Biochemist: The target is an Hpt domain-containing protein from Shewanella indica.

Target sequence: MREQLLHELLNANEADLISLKSALKDGDEDKTKSIAHKIKGAAKIISATSIVKHCEQLEQAETLEEASVYLVTLSNSLEHLAGDIRSYLSSKKKEQMDFAI

Starting nanobody, numbered sequentially like the target: QVKLEESGGGLVQAGRSLRLSCAASEHSSDIFLLGWFRQAPGKERESVAVIDLIRGSTSYADSVKGRFTISRDNAKKTLYLQMNSLKPEDTAVYYCAALYLDSPYGDSWGQGTQVTVSS

This is the structural model for those sequences.
Amino acid sequence: MREQLLHELLNANEADLISLKSALKDGDEDKTKSIAHKIKGAAKIISATSIVKHCEQLEQAETLEEASVYLVTLSNSLEHLAGDIRSYLSSKKKEQMDFAI
Amino acid sequence: QVKLEESGGGLVQAGRSLRLSCAASEHSSDIFLLGWFRQAPGKERESVAVIDLIRGSTSYADSVKGRFTISRDNAKKTLYLQMNSLKPEDTAVYYCAALYLDSPYGDSWGQGTQVTVSS
Repeated sequence: MREQLLHELLNANEADLISLKSALKDGDEDKTKSIAHKIKGAAKIISATSIVKHCEQLEQAETLEEASVYLVTLSNSLEHLAGDIRSYLSSKKKEQMDFAI
Repeated sequence: QVKLEESGGGLVQAGRSLRLSCAASEHSSDIFLLGWFRQAPGKERESVAVIDLIRGSTSYADSVKGRFTISRDNAKKTLYLQMNSLKPEDTAVYYCAALYLDSPYGDSWGQGTQVTVSS
């Protein structure tokens, strides 16, 4: 159950980051802030404080140029989180395989 | 993915200037943001300056506005950061980075160059 929720979070964050980059490229401020809000909600649930901070900065950006600064920081933080989740899931898969043998 | 290599770091006195360079070993047309980032010991990596390659606009962190200038030379495939009026607070490892539209992750980062500003 915990592993399934982490897989869903990985997939959602990847999809949301792609959409966020596209929204910023298109100059869609409303969509950019909406996606940042969505990522923030998930990040609060897992207490990813740095991601929450970067999403809040992006939501409060007054210009697309300012938003681009916070997008880069958010992208880096999400990539780091994804790496941690994947490492955790990989170690759990190895434990299950070892147990089953 | 493009390989990035930073240079130009070093030890300088407060109030002086440095220019950082970031050479790209390859080019990709998929890059949409280029930037400089820094990480001081025990702190998170933070954005310093960014070029939006779609709009050609630049953006700066508040702490460096008016002192730092990001630029690039397309012919040399090089990104620059001109750092004037340096302060001890600017001491960090400086990284250049390239963000891609087509991928959520797998952005390119350089190895970093140390900048140390003495009072």

Structural biologist: The structures and binding effects are all computed, and would take experiments to confirm.

Biochemist: What does P104Y do in the nanobody's CDR3?

Structural biologist: That design is predicted to bind worse. The proline rests against target E14 and I18, and with tyrosine no reliable binding arrangement emerges. The site may need proline's compact shape or its constraint on the loop. The starting design remains the parent sequence.

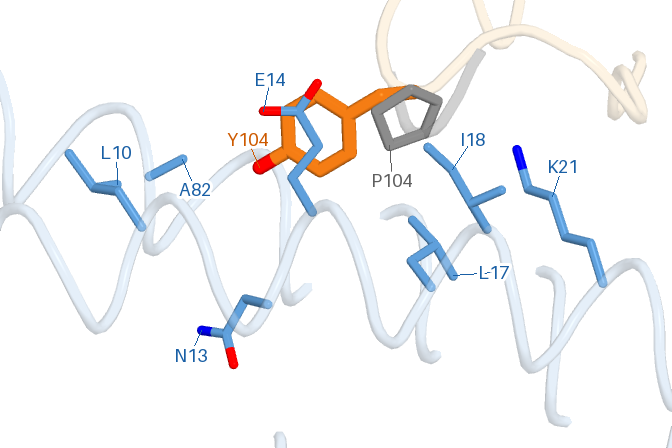
P104Y near target E14 and I18, with the old side chain gray, the new one orange and target residues blue. Here and below, any dashes link polar atoms that lie close in one sampled model; some don't hold up in repeat predictions, and the text doesn't count them.

Biochemist: And D107H, in the same loop?

Structural biologist: Predicted affinity is about unchanged. Aspartate forms a salt bridge with target K21 and a hydrogen bond with S75. Histidine instead leans on E79 and hydrogen-bonds to it, while the binder's P104 backbone gains a bond to K21. These exchanges may balance, and the edit is not kept.

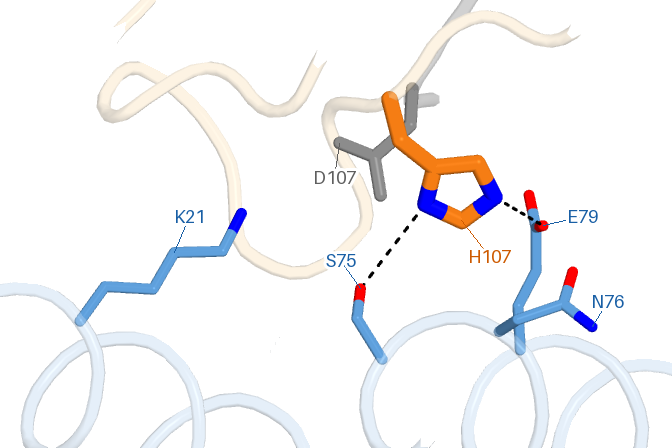
D107H with target K21, S75 and E79.

Biochemist: What about L99Q, also in CDR3?

Structural biologist: It is expected to enhance affinity. Leucine makes nonpolar contact with target L71 and V72. Glutamine still touches V72, and its amide adds hydrogen bonds to K21 and S75, which probably suits a spot where polar and nonpolar groups meet. This design becomes the parent sequence.

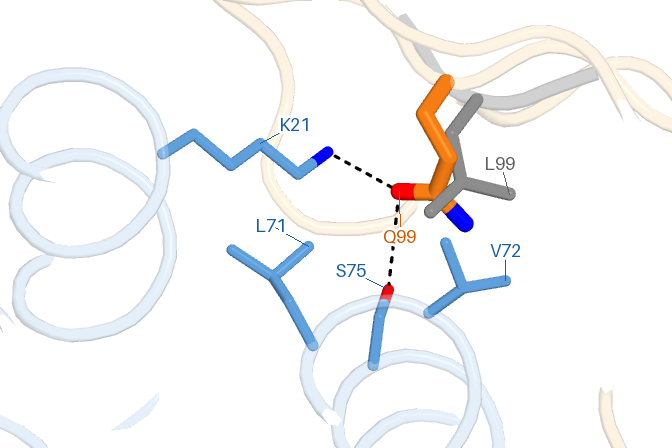
L99Q with target K21, L71, V72 and S75.

Biochemist: How does G106I fare on that background?

Structural biologist: The design is expected to be a much stronger binder. This CDR3 glycine has no persistent target contact, whereas isoleucine reaches target V72. Binder F37 and V50 gain contacts with N76 and S68, though L33 leaves S68. Binder R55 trades its hydrogen bonds to the L24 and K25 backbone for packing against K25. Added nonpolar surface or a less flexible loop could explain the gain. G106I joins L99Q in the parent sequence.

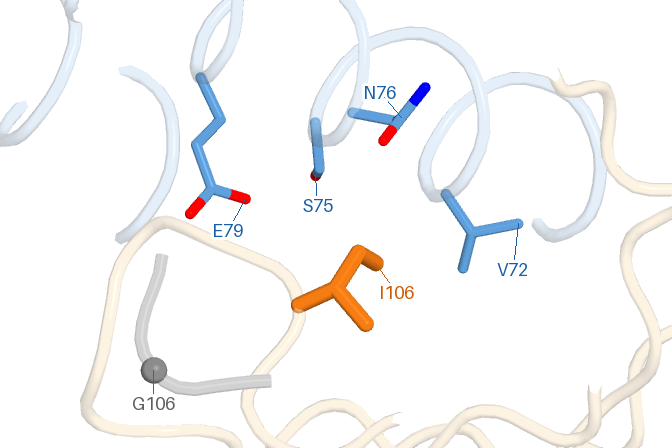
G106I with target V72, S75 and N76, the old binder laid onto the new pose.

Biochemist: What happens with S57N in CDR2?

Structural biologist: It is predicted to bind far worse. Serine lies against target E65, and asparagine adds a hydrogen bond to that residue's backbone. But the nanobody shifts: its F37 loses V72 and N76, and its F32 moves from K25 to L71. The new bonding seems a poor trade for that packing, so serine stays.

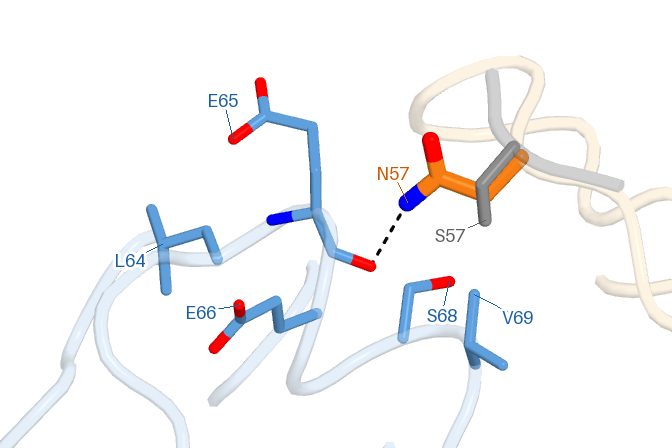
S57N with target E65, S68 and V69, the old binder laid onto the new pose.

Biochemist: And R55S, nearby in CDR2?

Structural biologist: That is expected to reduce affinity. Arginine's long side chain lies along target K25, while serine finds no lasting partner. Binder S59 also loses its packing against S68 and V69. Reach probably matters here, and the parent sequence keeps arginine.

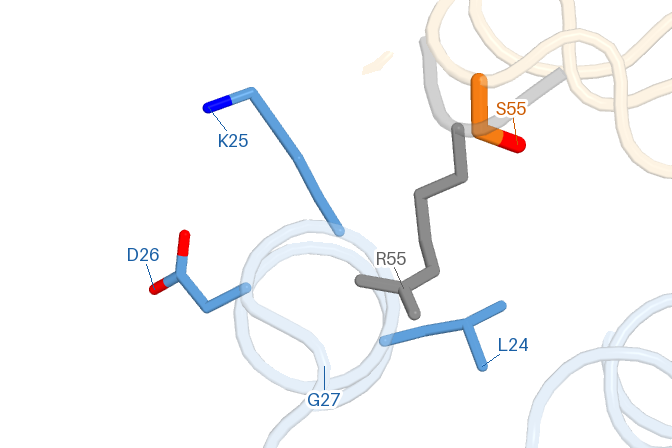
R55S with target L24, K25 and D26.

Biochemist: Back in CDR3, what comes of P104W?

Structural biologist: A much weaker binder is expected. In the parent sequence, proline nestles against target E14, L17 and I18. Tryptophan, like tyrosine, leaves the complex without a dependable model, so there are no new contacts to interpret. Proline's fit or rigidity again looks important, and it stays.

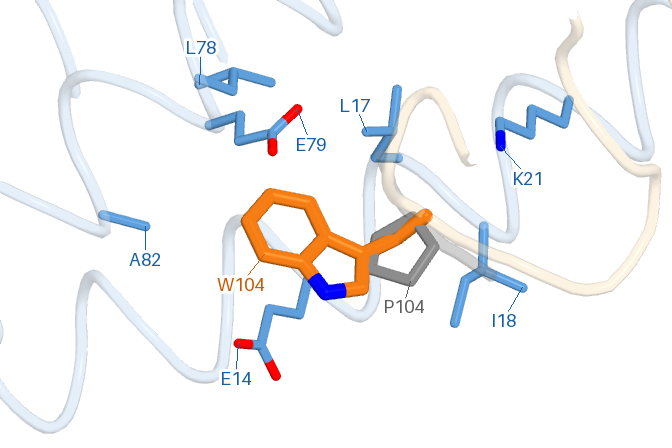
P104W with target E14, L17 and I18.

Biochemist: What about F32V in CDR1?

Structural biologist: This design is predicted to bind much worse. The phenylalanine ring covers target L24 and the side chains of K21 and K25, whose stems offer nonpolar surface. Valine only grazes K21. Binder D52 gains a bond to S68, but V50 loses S68 and V69, and R55 loses K25. Valine is apparently too small for this patch and is dropped.

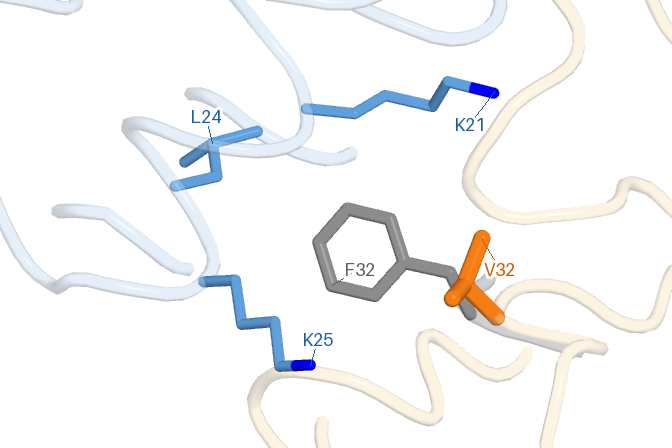
F32V with target K21, L24 and K25.

Biochemist: How about Y100K in CDR3?

Structural biologist: It is predicted to bind better. Both residues hydrogen-bond to target K21 through their backbone, so the local contacts do not explain the gain. Farther away, the binder's framework E44 gains hydrogen bonds to target H54 and S77, which suggests an indirect effect. The parent sequence now carries L99Q/Y100K/G106I.

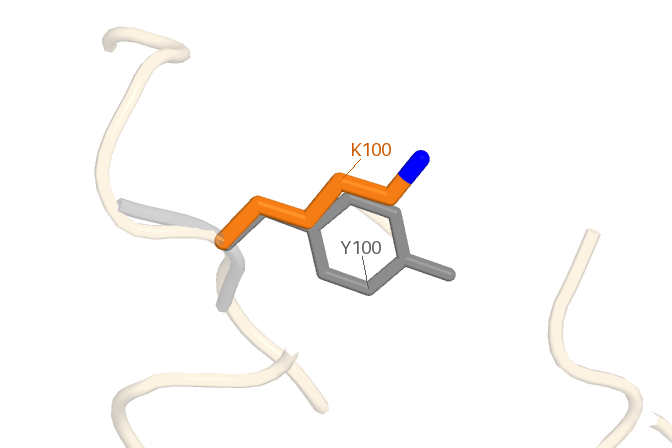
Y100K, with no target residue close enough to be drawn.

Biochemist: What does S59N do in CDR2?

Structural biologist: It is expected to reduce affinity sharply. Serine hydrogen-bonds to the backbone of target E66 and V69 and fits against S68 and V69. Asparagine bonds to the E65 backbone instead, touching E65, E66 and V69. Binder E44 loses its new bonds, and Y105 loses its bond to target E14. Serine's short hydroxyl seems to set the spacing here, and it is retained.

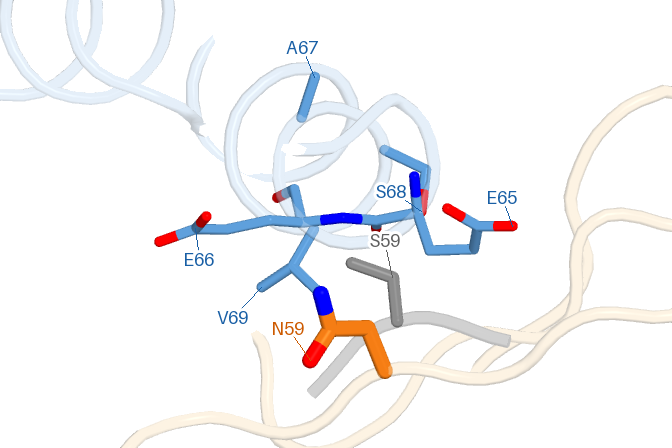
S59N with target E65, E66, S68 and V69.

Biochemist: And S103A in CDR3?

Structural biologist: The design is expected to be a weaker binder. Its backbone bond to target K21 survives, so the direct contact gives no explanation. Binder Y105 gains contact with A82 but loses its bond to E14, and S59 comes away from S68. The serine may help shape the loop, and the edit is set aside.

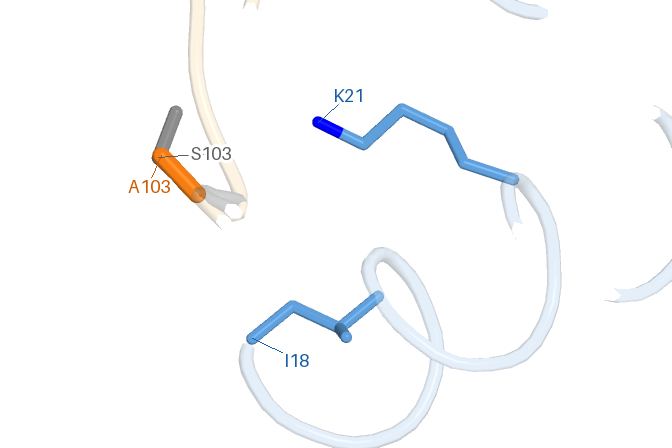
S103A with target I18 and K21.

Biochemist: Returning to CDR2, what about R55Y?

Structural biologist: It is predicted to bind worse. Tyrosine gives up target K25, bonds to the L24 backbone and touches L24, L64 and E65. The nanobody shifts, with its F32 moving from L24 and K25 to L71 and V72, and its F37 losing V72. Neither serine nor tyrosine keeps the K25 contact, which may be why arginine fares better and stays.

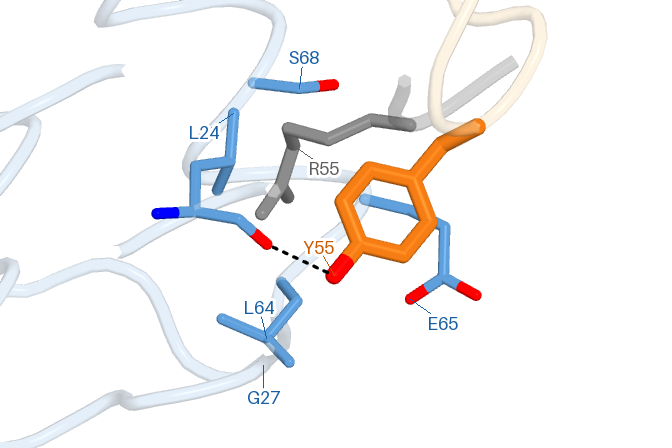
R55Y with target L24, L64 and E65, the old binder laid onto the new pose.

Biochemist: How does S59P turn out?

Structural biologist: A large drop in affinity is predicted. Proline touches target E65 and V69, but cannot donate hydrogen bonds to the E66 and V69 backbone. Binder D62 also ends up near the like-charged E66, while R55 loses K25 and Y105 loses its E14 bond. As with asparagine, losing serine's bonds is a plausible cause. The parent sequence is unchanged.

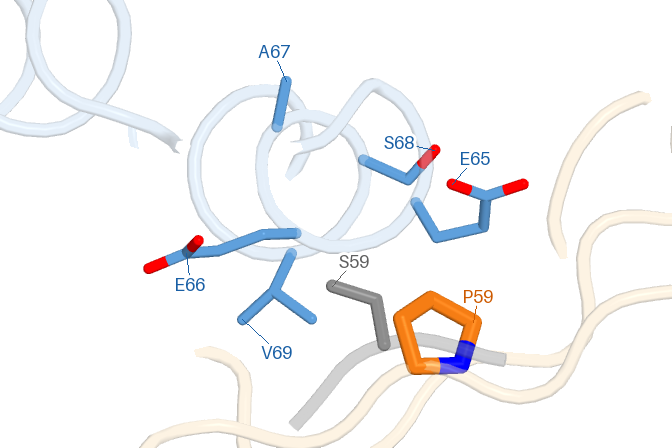
S59P with target E65, E66 and V69.

Biochemist: What about P104D?

Structural biologist: That design is expected to be a far weaker binder. Proline's fit against target E14, L17 and I18 gives way to no trustworthy arrangement. Aspartate is small, so bulk alone cannot explain all the results here. More likely the site needs proline's compact, nonpolar ring and backbone constraint, and it is kept.

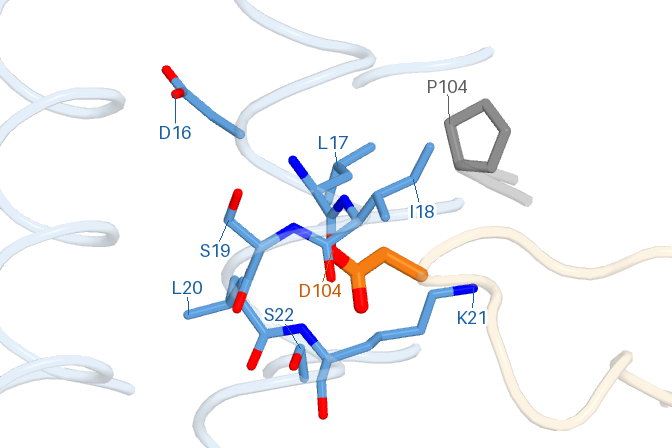
P104D with target L17, I18 and K21, the variant laid onto the earlier design's pose.

Biochemist: And Y105F, the next residue in CDR3?

Structural biologist: It is predicted to bind far worse. Tyrosine hydrogen-bonds to target E14 and lies among E14, L17, L78 and E79. Phenylalanine, lacking the hydroxyl, sits against K21 and L71 instead, and binder E44 loses its bond to H54. The hydroxyl may hold the ring in place, so the edit is not adopted.

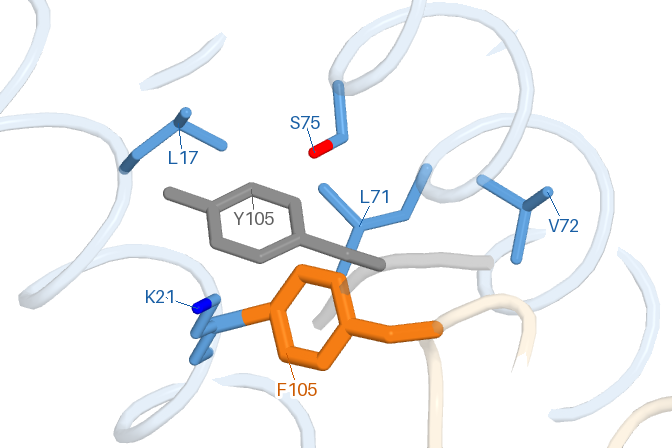
Y105F with target L17, K21 and L71, the old binder laid onto the new pose.

Biochemist: What does Y105W do there?

Structural biologist: It too is expected to reduce affinity greatly. Tryptophan keeps tyrosine's target neighbors and adds A82, but lacks the E14 hydrogen bond. Binder E44, R45 and R55 gain bonds elsewhere, while R55 leaves K25 and S59 loses its S68 contact and V69 bond. Both replacements suggest that an aromatic ring alone is not enough. Tyrosine stays.

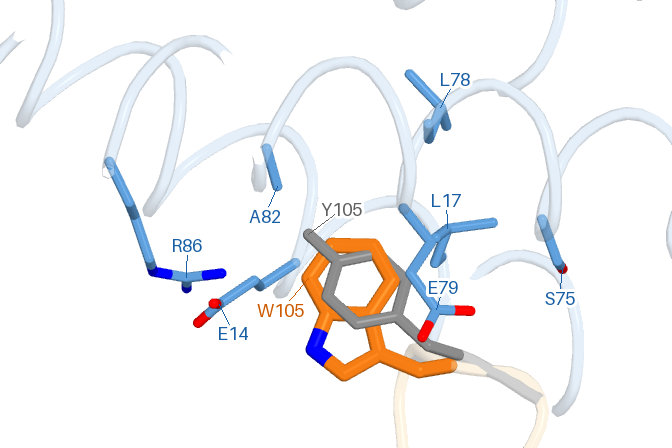
Y105W with target E14, L17, L78, E79 and A82.

Biochemist: How about L33F in CDR1?

Structural biologist: It is predicted to bind about as well as the parent sequence. Leucine touches target V72, and phenylalanine extends to K21 and S68 too. New backbone bonds appear elsewhere, but binder F32 loses L24 and R55 loses K25. Gains and losses may cancel, and leucine is retained.

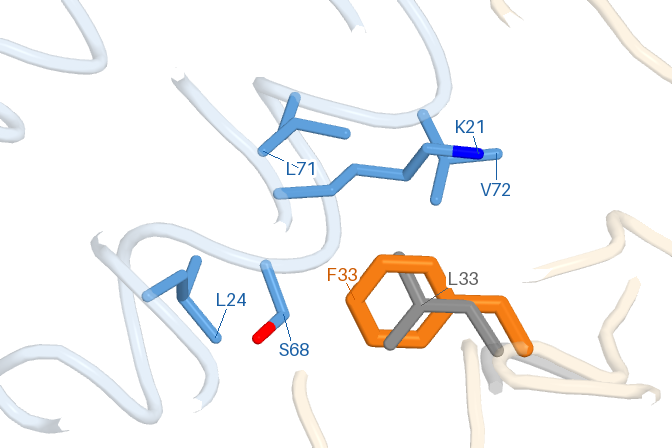
L33F with target K21, S68 and V72.

Biochemist: And D102F in CDR3?

Structural biologist: A much weaker binder is expected. Aspartate only brushes target I18, yet phenylalanine yields no convincing model of the complex. That slight contact cannot explain the loss, though aspartate might support the loop's turn. The edit is not carried forward.

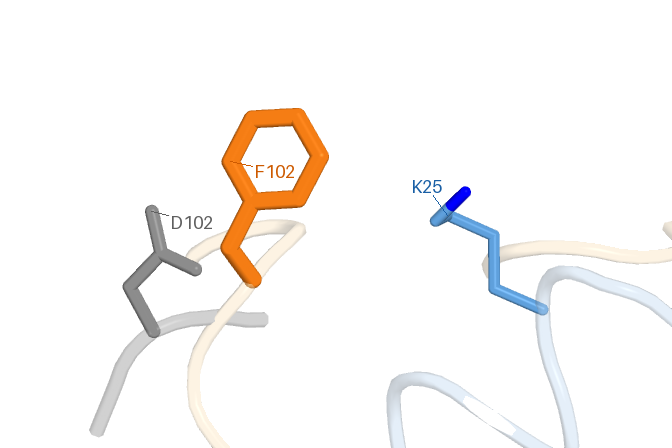
D102F with target K25, the variant laid onto the earlier design's pose.

Biochemist: Which design is best overall?

Structural biologist: The one with L99Q/Y100K/G106I. It is predicted to bind far better than the starting nanobody, and its interface is modelled with confidence. Its I106 no longer shows a steady contact with target V72, so that edit may help partly through loop shape.

Final sequence: QVKLEESGGGLVQAGRSLRLSCAASEHSSDIFLLGWFRQAPGKERESVAVIDLIRGSTSYADSVKGRFTISRDNAKKTLYLQMNSLKPEDTAVYYCAAQKLDSPYIDSWGQGTQVTVSS

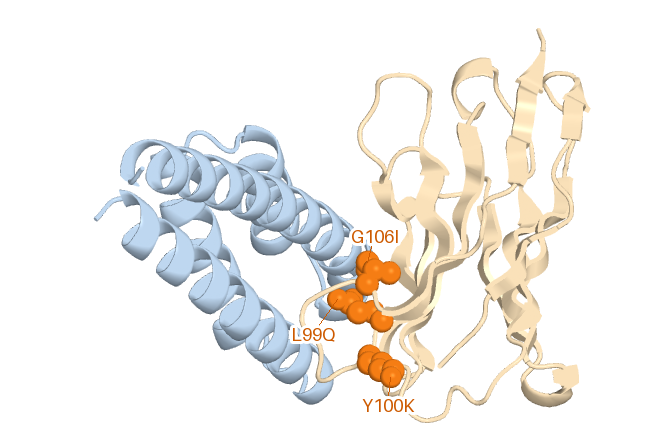
The final complex, with the target pale blue, the binder pale orange and the side chains that differ from the start as orange spheres.

Biochemist: So what does this target want from a binder?

Structural biologist: The predictions favor a CDR3 fitted around target K21, which takes hydrogen bonds from the backbone of binder K100 and S103. They favor glutamine at 99 to bond with target S75, proline at 104 against E14, L17 and I18, and tyrosine at 105 for both packing and the E14 bond. Lysine at 100, aspartate at 102, serine at 103 and isoleucine at 106 are also preferred, possibly for indirect reasons.

Outside CDR3, they favor a large aromatic at binder position 32 over target K21, L24 and K25, a long arginine at 55 beside K25, and small serines at 57 and 59 against the helix running from E65 to V69. Binder L33, F37 and V50 cover target V72, and E44 bonds to H54 and S77. Positions 33 and 107 each tolerate the alternative tried.

The predictions argue against replacing binder P104, Y105 or those CDR2 serines, shrinking F32, or putting a bulky nonpolar ring at 102. Extra local contacts are no sure gain either, especially when they shift the nanobody away from the packing it already has.